A histidine on a helix of the PilZ pilus assembly protein from Desulfuromonadia marked this binding site, where the heavy-chain loops of an antibody Fv converged. The light chain lay alongside, over a largely hydrophobic patch. All structures, and every gain, loss or tie described here, were computed rather than measured.

Target sequence: MEIMEQRRFRRVSFVTESFIAAGNQRLKATLEDLSLRGALLTLAEEPPFAPGDSCSVSIALANSNIVLEFEAEVAHLRGMQVGVKIVRIDLDSMTHLRSIIEFNSAEPDEVRKELSFL

Starting Fv: VH: EVQLVESGGGLVQPGGSLRLSCAASGFTIRNKAMNWVRQAPGKGLEWVGEILNTGPIQTTHYAESVKGRFTISRDDSKNSLYLQMNSLKTEDTAVYYCARLGVSKYDSSGEFIGKPPWGQGTTVTVSS VL: DIVMTQTPLSLSVTPGQPASISCKSSQSLTLFEYLTMLNWVLQKPGQSPQRLIYEASNRDSGVPDRFSGSGSGTDFTLKISRVEAEDVGVYYCMQALLSPTFGQGTKLEIK

Predicted complex (target, then binder):
Amino acid sequence: MEIMEQRRFRRVSFVTESFIAAGNQRLKATLEDLSLRGALLTLAEEPPFAPGDSCSVSIALANSNIVLEFEAEVAHLRGMQVGVKIVRIDLDSMTHLRSIIEFNSAEPDEVRKELSFL
Amino acid sequence: EVQLVESGGGLVQPGGSLRLSCAASGFTIRNKAMNWVRQAPGKGLEWVGEILNTGPIQTTHYAESVKGRFTISRDDSKNSLYLQMNSLKTEDTAVYYCARLGVSKYDSSGEFIGKPPWGQGTTVTVSS
Amino acid sequence: DIVMTQTPLSLSVTPGQPASISCKSSQSLTLFEYLTMLNWVLQKPGQSPQRLIYEASNRDSGVPDRFSGSGSGTDFTLKISRVEAEDVGVYYCMQALLSPTFGQGTKLEIK
Repeated sequence: MEIMEQRRFRRVSFVTESFIAAGNQRLKATLEDLSLRGALLTLAEEPPFAPGDSCSVSIALANSNIVLEFEAEVAHLRGMQVGVKIVRIDLDSMTHLRSIIEFNSAEPDEVRKELSFL
Repeated sequence: EVQLVESGGGLVQPGGSLRLSCAASGFTIRNKAMNWVRQAPGKGLEWVGEILNTGPIQTTHYAESVKGRFTISRDDSKNSLYLQMNSLKTEDTAVYYCARLGVSKYDSSGEFIGKPPWGQGTTVTVSS
Repeated sequence: DIVMTQTPLSLSVTPGQPASISCKSSQSLTLFEYLTMLNWVLQKPGQSPQRLIYEASNRDSGVPDRFSGSGSGTDFTLKISRVEAEDVGVYYCMQALLSPTFGQGTKLEIK
């Protein structure tokens, strides 16, 4: 029986251009939402991925030269949507990711607590 | 060469105000986390605060000892960082550094950072 | 929020001998089982601080290979295999997981 709160990572709606790459393919996607642990992406066609596949994700921030980059694992697929779990991210991308989540969260102080679960 | 240069330190009475500046050269501060760190005489390093721009998003954080009294700002067009210090206390006496903290070897734009810079410091003395 | 505790706070070493500095954090600094948000910073006498080690174990350019960092989670160590006169100063560990905080510093002196 689970008696503890299961939600650990706030998801924020954050729609922007992104790319997902695996093997020799680099595909344009739309980022739909983002958390400290993962992202939801939508592709123009059915994703050529399976759960457990390794991929890399880059998210271009509008009106800037910032590109958030991380390595991920495909967690789930639903139609043209790909849910990914972050498995490797550099410090600078993590700093920007935290800033995005904090800014778009109703409870930014709670975002800092989520870091303990990564 | 990458460089940070602080200025604006001086002697001020308790309750007074002072504004510090930090000019960056050799790199642009746009979309980078910038920090203030201080060091009281004979003491260790104490983080004061940070400011980070992520595109249109700006976040700031402050040490509890200065929250509500100090304000960090930046002017990316002048490549400069500022620290406005109000309601100064004798405990605020320190050398104040601006610095890049919490970065690896490359930033998220792919720019090679090398060793992250610290300024030479500017001295603030709060005494009657 | 994250408390960084260094030991020892002072260290006196005969030239050519090793030195070891311990740093403990009040919570894990390791994200995703690999990214360790710990830096080591040296302040030499009369100078500004400068980073030596980032991500627990990576030496910055120009840092001699006699310096090595190790550890993950909450326990970290900086080692100097053979102390030289130029190594004197105060060594700080610093976490970058949240808003940065520093350990108290370890003053290294030549005996």

Numbering runs sequentially along each chain, which makes that histidine His96. Binder residues are marked heavy-chain or light-chain, and unmarked numbered residues belong to the target. Each trial was built on and compared with the reference, the best design up to that point.

## Trial 1

Heavy-chain S108Y replaced a CDR-H3 serine that hydrogen-bonded to Asp92 and His96. Predicted binding held steady, and the reference stayed. The tyrosine packed against Ile66 and Val67 and bonded to the Asn65 backbone, apparently making up for the serine's lost side-chain bonds.

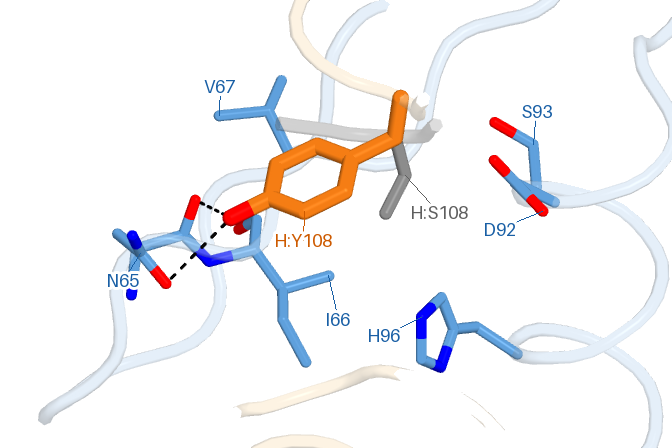
Heavy-chain S108Y near Ile66, Asp92 and His96, with the old side chain gray, the new one orange and target residues blue. Throughout, dashed lines are the polar contacts of just the one model drawn; the discussion ignores those that don't recur across predictions.

## Trial 2

Light-chain L31F/Y34W enlarged a CDR-L1 leucine lying against Met94 and Leu118, and a tyrosine touching Arg88 and the Ile89 backbone. The computed result was a large loss. No reliable pose emerged, so crowding by the bigger rings was only a possible explanation.

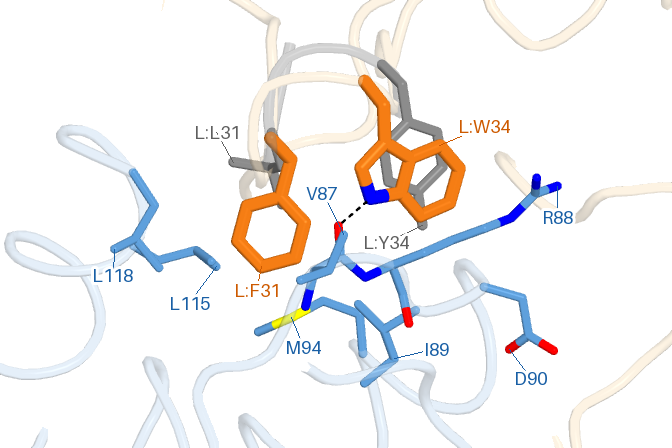
Light-chain L31F/Y34W with Arg88, Ile89, Met94 and Leu118.

## Trial 3

Heavy-chain A33L lengthened a CDR-H1 alanine that had no consistent target contact. The complex was predicted to form more readily, and this variant became the reference. The leucine only grazed Thr95, while heavy-chain Asp107 no longer sat close to the like-charged Asp92. Better filling or reduced repulsion may have outweighed a hydrogen bond lost by heavy-chain Ser108.

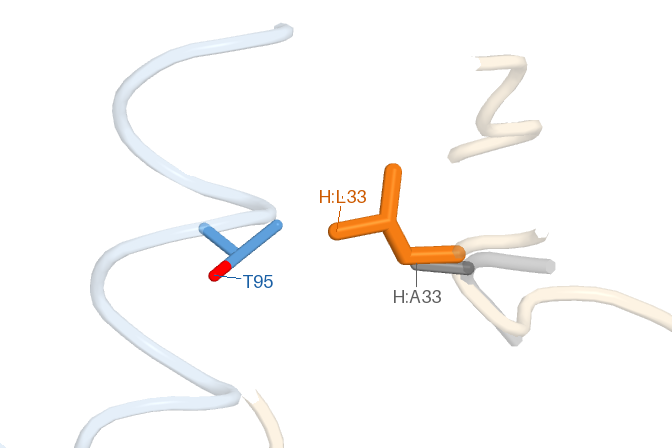
Heavy-chain A33L beside Thr95.

## Trial 4

Heavy-chain D107S/light-chain L31D altered a CDR-H3 aspartate whose backbone bonded to Asp92, and the leucine resting on Met94. The reference was by far the better predicted binder. The variant could not be placed with confidence. Putting a charge against a hydrophobic patch was a plausible cost, though neither mutation was tested alone.

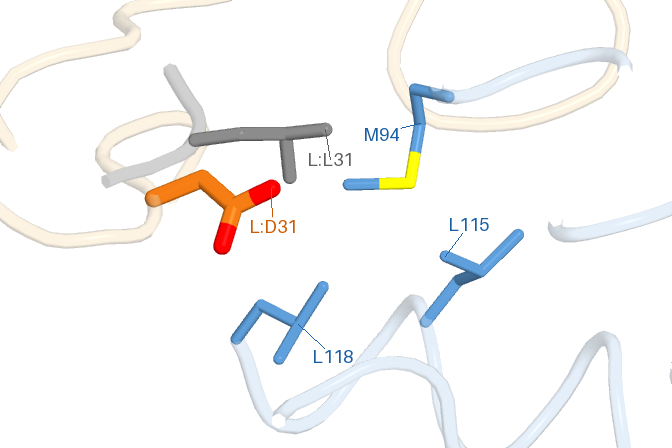
Light-chain L31D with Met94, Leu115 and Leu118.

## Trial 5

Heavy-chain T59L/light-chain S99N changed a CDR-H2 threonine hydrogen-bonded to the target's Ser99 and a CDR-L3 serine bonded to Arg112. Modelled binding deteriorated. The asparagine kept the Arg112 bond, but leucine could only pack, and heavy-chain Thr54 lost its hold on His96. The missing polar contacts along the helix probably mattered.

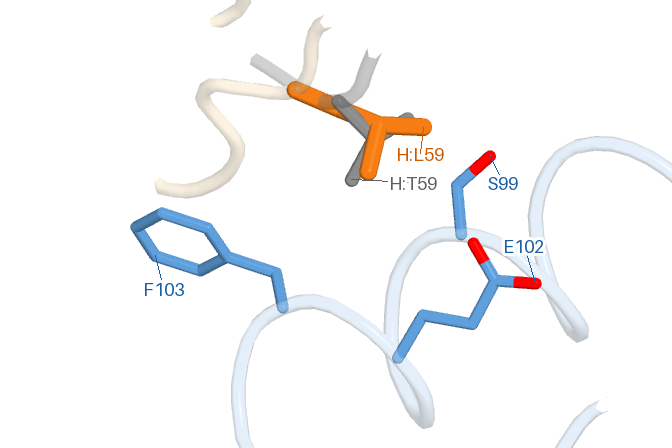
Heavy-chain T59L with target Ser99, Glu102 and Phe103.

## Trial 6

Heavy-chain V103G/light-chain Y34N shrank a CDR-H3 valine that skimmed Leu91 and Asp92, and the tyrosine contacting Arg88 and Ile89. The prediction was a gain, and both mutations were carried forward. The asparagine still lay against Arg88. Heavy-chain Arg100 formed a salt bridge with Asp92, heavy-chain Leu33 settled onto Thr95, and heavy-chain Ser108 paired backbones with Val67. Less bulk may have let the loops reseat, but the credit could not be divided.

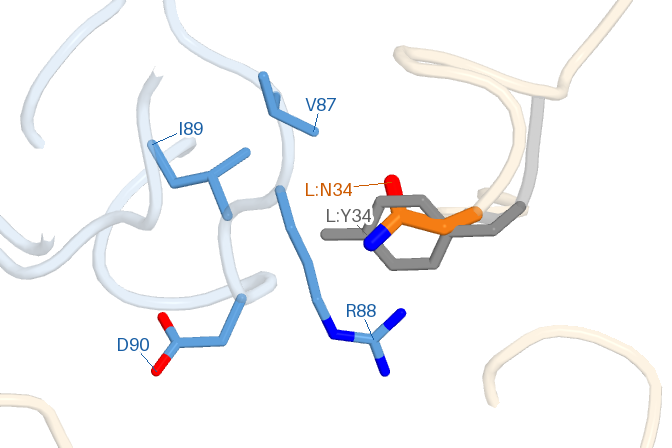
Light-chain Y34N with Val87, Arg88 and Ile89.

## Trial 7

Heavy-chain T54L/light-chain A96I replaced a CDR-H2 threonine that bonded to His96 and touched Ile100, and a CDR-L3 alanine at the fringe of Arg98. The complex was expected to form about as readily, so neither was kept. The isoleucine reached Leu91, and the leucine met Val67, His96 and Ile100. Extra packing perhaps offset the lost histidine bond.

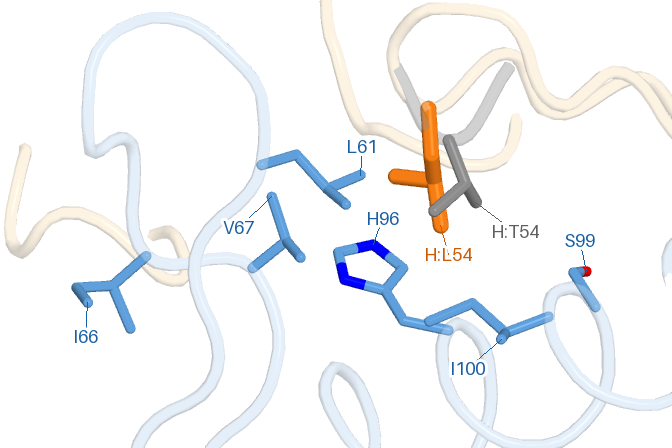
Heavy-chain T54L with Val67, His96 and Ile100.

## Trial 8

Light-chain L97V shortened a CDR-L3 leucine whose backbone bonded to Arg98. The reference was matched in predicted binding and stayed in place. Valine only brushed Arg98 and Leu115, but new CDR-L1 contacts with Ile89 and Asp90 may have compensated.

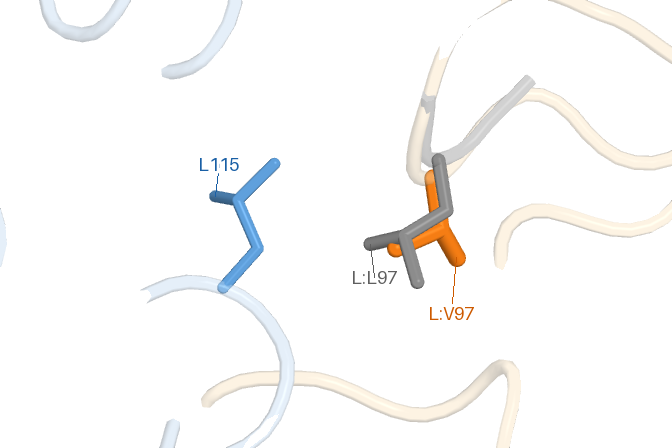
Light-chain L97V beside Leu115.

## Trial 9

Light-chain L98Y put a ring where leucine leaned on Arg112 and Leu115. Computed binding held steady, and the leucine was retained. Tyrosine touched the same residues, suggesting that its extra size found nothing more to use.

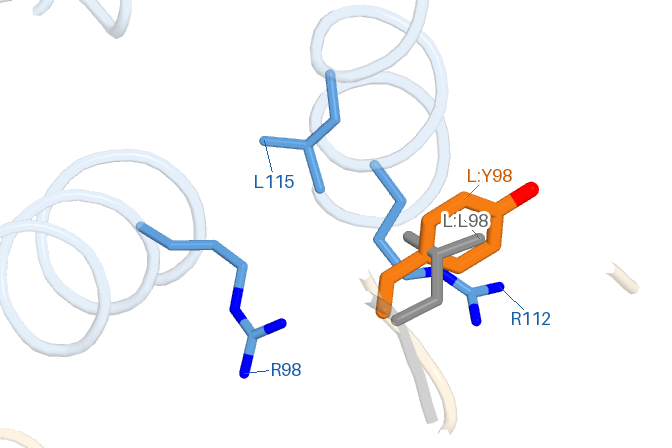
Light-chain L98Y with Arg98, Arg112 and Leu115.

## Trial 10

Heavy-chain N31T/light-chain T30V changed a CDR-H1 asparagine that touched Ile66 and bonded through its backbone to His96, and a CDR-L1 threonine scarcely reaching Leu118. The predicted effect was a loss. The Ile66 contact survived, but the His96 bond disappeared, as did the CDR-H3 links to Asp92 and Val67. A β-branched residue may have disturbed the heavy-chain loops, although the valine, still marginal to the interface, could not be excluded.

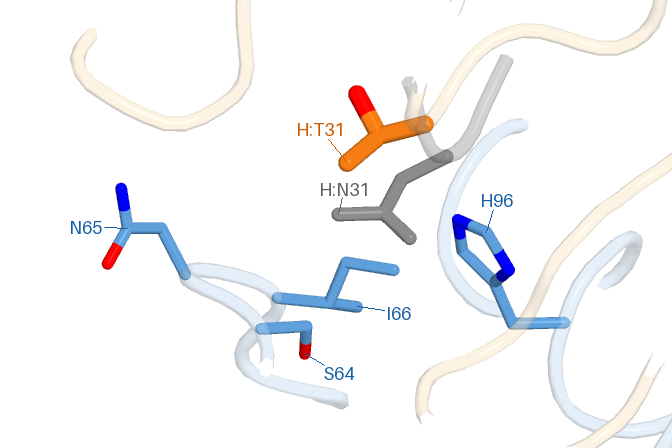
Heavy-chain N31T with Asn65, Ile66 and His96.

## Trial 11

Light-chain N34D/N58K put charges in place of the asparagine against Arg88 and a CDR-L2 asparagine with no stable contact. The modelled complex formed about as readily, leaving the reference unchanged. The aspartate made a salt bridge with Arg88, and the lysine found no partner. The cost of stripping water from the charges may have cancelled their attraction.

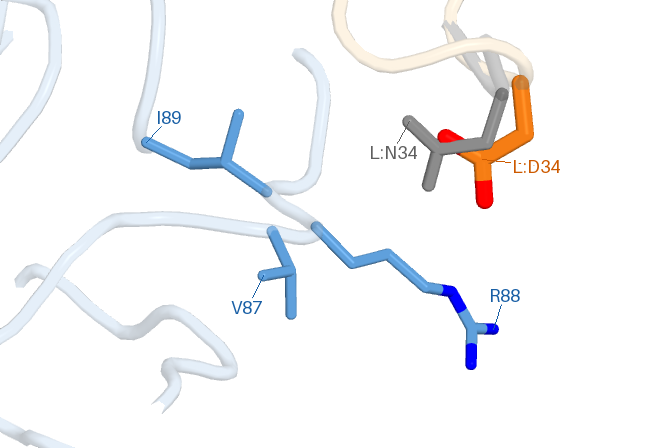
Light-chain N34D with Val87, Arg88 and Ile89.

## Trial 12

Heavy-chain G55N/R100K replaced a CDR-H2 glycine in glancing contact with Ser64 and Ile66, and the CDR-H3 arginine paired with Asp92. The reference remained the better predicted binder. Lysine kept the charge but lost the salt bridge, and asparagine merely skirted Ala62 and Asn63. Either arginine's reach or glycine's backbone freedom could have been missed.

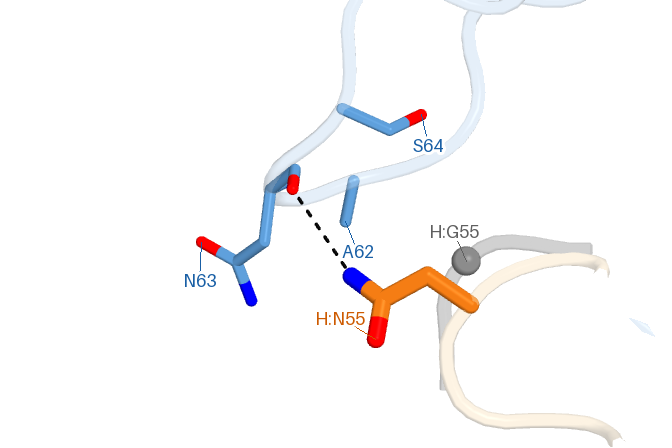
Heavy-chain G55N with Ala62, Asn63 and Ser64.

## Trial 13

Heavy-chain S108R/light-chain A96I enlarged the serine that paired backbones with Val67 and the alanine near Arg98. Predicted binding improved, and both mutations joined the reference. The arginine formed salt bridges with Glu69 and Asp90 and hydrogen-bonded to Ser93 and the Val67 backbone, while isoleucine covered Leu91. Since that isoleucine had been part of a neutral pair in trial 7, the arginine seemed the likelier contributor, though it was never isolated.

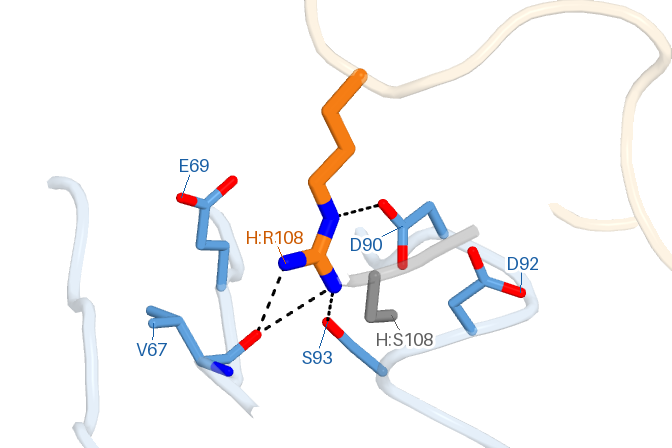
Heavy-chain S108R with Val67, Glu69, Asp90 and Ser93, the old binder superimposed on the new pose.

## Trial 14

Heavy-chain L52V trimmed a CDR-H2 leucine seated on Thr95 and His96. The computed call was no real change, and leucine stayed. Valine hardly reached the helix, implying that close packing here contributed little.

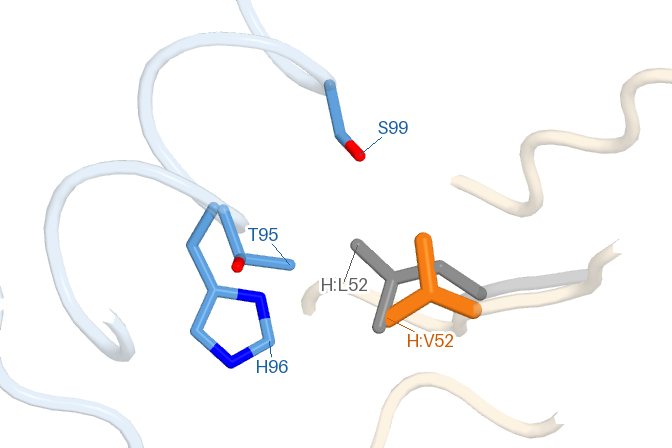
Heavy-chain L52V with target Thr95, His96 and Ser99.

## Trial 15

Light-chain F32D/N34H replaced a CDR-L1 phenylalanine nestled against Ile86, Val87, Ile89 and Leu118, and the asparagine contacting Arg88 and the Ile89 backbone. The complex was predicted to form less readily. Histidine preserved the asparagine's contacts, whereas aspartate exchanged the ring's packing for an Arg37 salt bridge and a backbone bond with Leu118. Those polar links probably could not repay the lost hydrophobic burial.

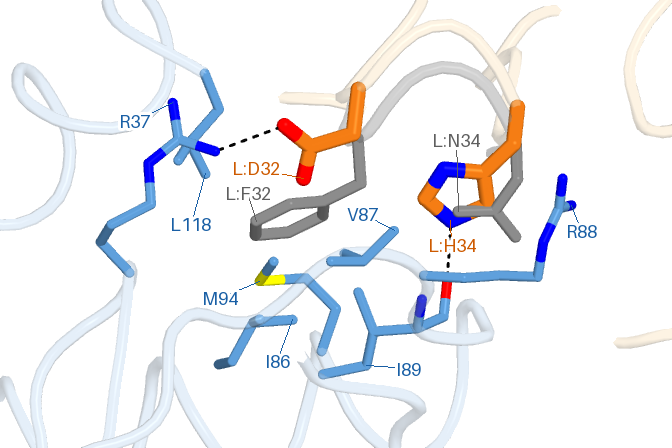
Light-chain F32D/N34H with Arg37, Ile86, Arg88, Ile89 and Leu118.

## Trial 16

Heavy-chain E50D/light-chain S99A shortened a CDR-H2 glutamate salt-bridged to Arg98 and removed the hydroxyl bonded to Arg112. The variant matched the reference in modelled binding and was not adopted. Both interactions vanished without replacement, so the contacts did not explain the tie.

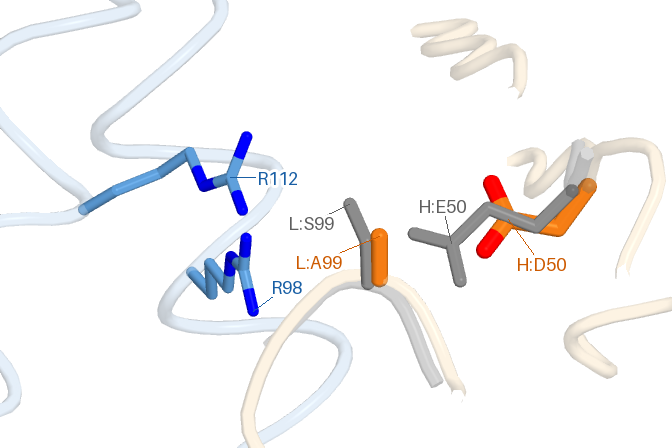
Heavy-chain E50D/light-chain S99A with Arg98 and Arg112.

## Trial 17

Light-chain F32Q/L35M changed the phenylalanine on the patch around Ile89 and a leucine touching Asp90, Leu91 and Met94. Predicted binding deteriorated. Glutamine made only faint contact with the patch, and methionine kept just Asp90. Weaker hydrophobic packing at either position was the likely cause.

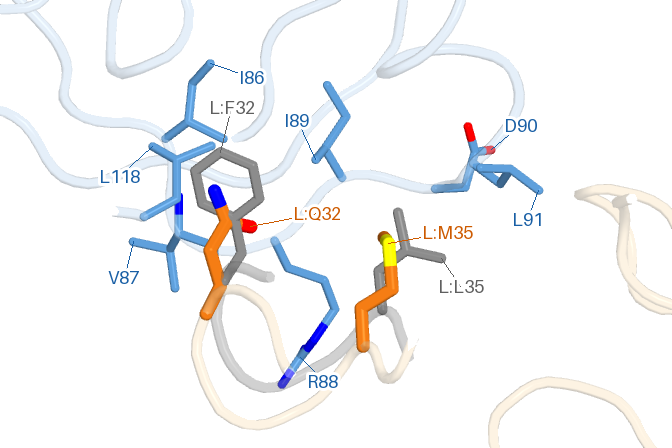
Light-chain F32Q/L35M with Ile86, Ile89, Asp90, Leu91 and Leu118.

## The design and its target

The best design carried heavy-chain A33L/V103G/S108R and light-chain Y34N/A96I. It was predicted to bind far better than the start, with a confidently modelled interface.

Final Fv: VH: EVQLVESGGGLVQPGGSLRLSCAASGFTIRNKLMNWVRQAPGKGLEWVGEILNTGPIQTTHYAESVKGRFTISRDDSKNSLYLQMNSLKTEDTAVYYCARLGGSKYDRSGEFIGKPPWGQGTTVTVSS VL: DIVMTQTPLSLSVTPGQPASISCKSSQSLTLFENLTMLNWVLQKPGQSPQRLIYEASNRDSGVPDRFSGSGSGTDFTLKISRVEAEDVGVYYCMQILLSPTFGQGTKLEIK

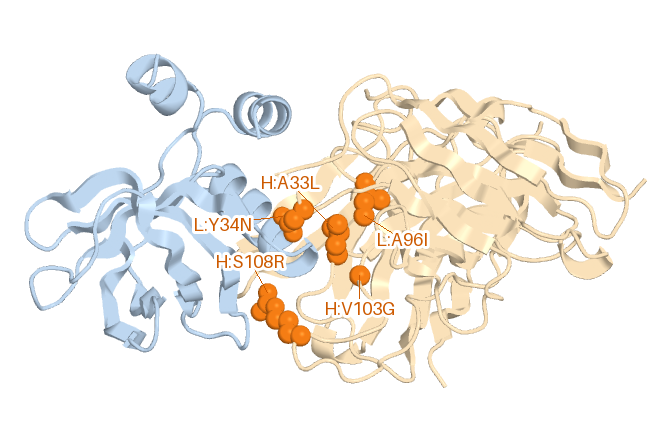
The whole final complex, with the target pale blue, the binder pale orange and side chains that differ from the start as orange spheres.

On the light chain, the predictions favored hydrophobic cover for the patch around Ile89, Leu91, Met94 and Leu118: phenylalanine at position 32, leucines at 31 and 35, and possibly isoleucine at 96. Light-chain position 34 needed no ring, since asparagine or aspartate served beside Arg88.

On the heavy chain, they favored arginines at 100 and 108 facing the acidic Asp92, Glu69 and Asp90, along with glycine at 103 and leucine at 33 over Thr95. Small polar residues, heavy-chain Asn31, Thr54 and Thr59, supplied hydrogen bonds to the target's His96 and Ser99. Heavy-chain positions 50 and 52 and light-chain positions 97 and 98 tolerated the substitutions tried.

Every predicted loss came from paired mutations, so the warnings were less certain for any single position. The predictions disfavored variants that put a polar residue at light-chain 32, put a charge or a ring at light-chain 31, or gave up the salt bridge to Asp92 or the hydrogen bond to the target's Ser99. New salt bridges accompanied gains at the acidic cluster, but not where one displaced hydrophobic packing.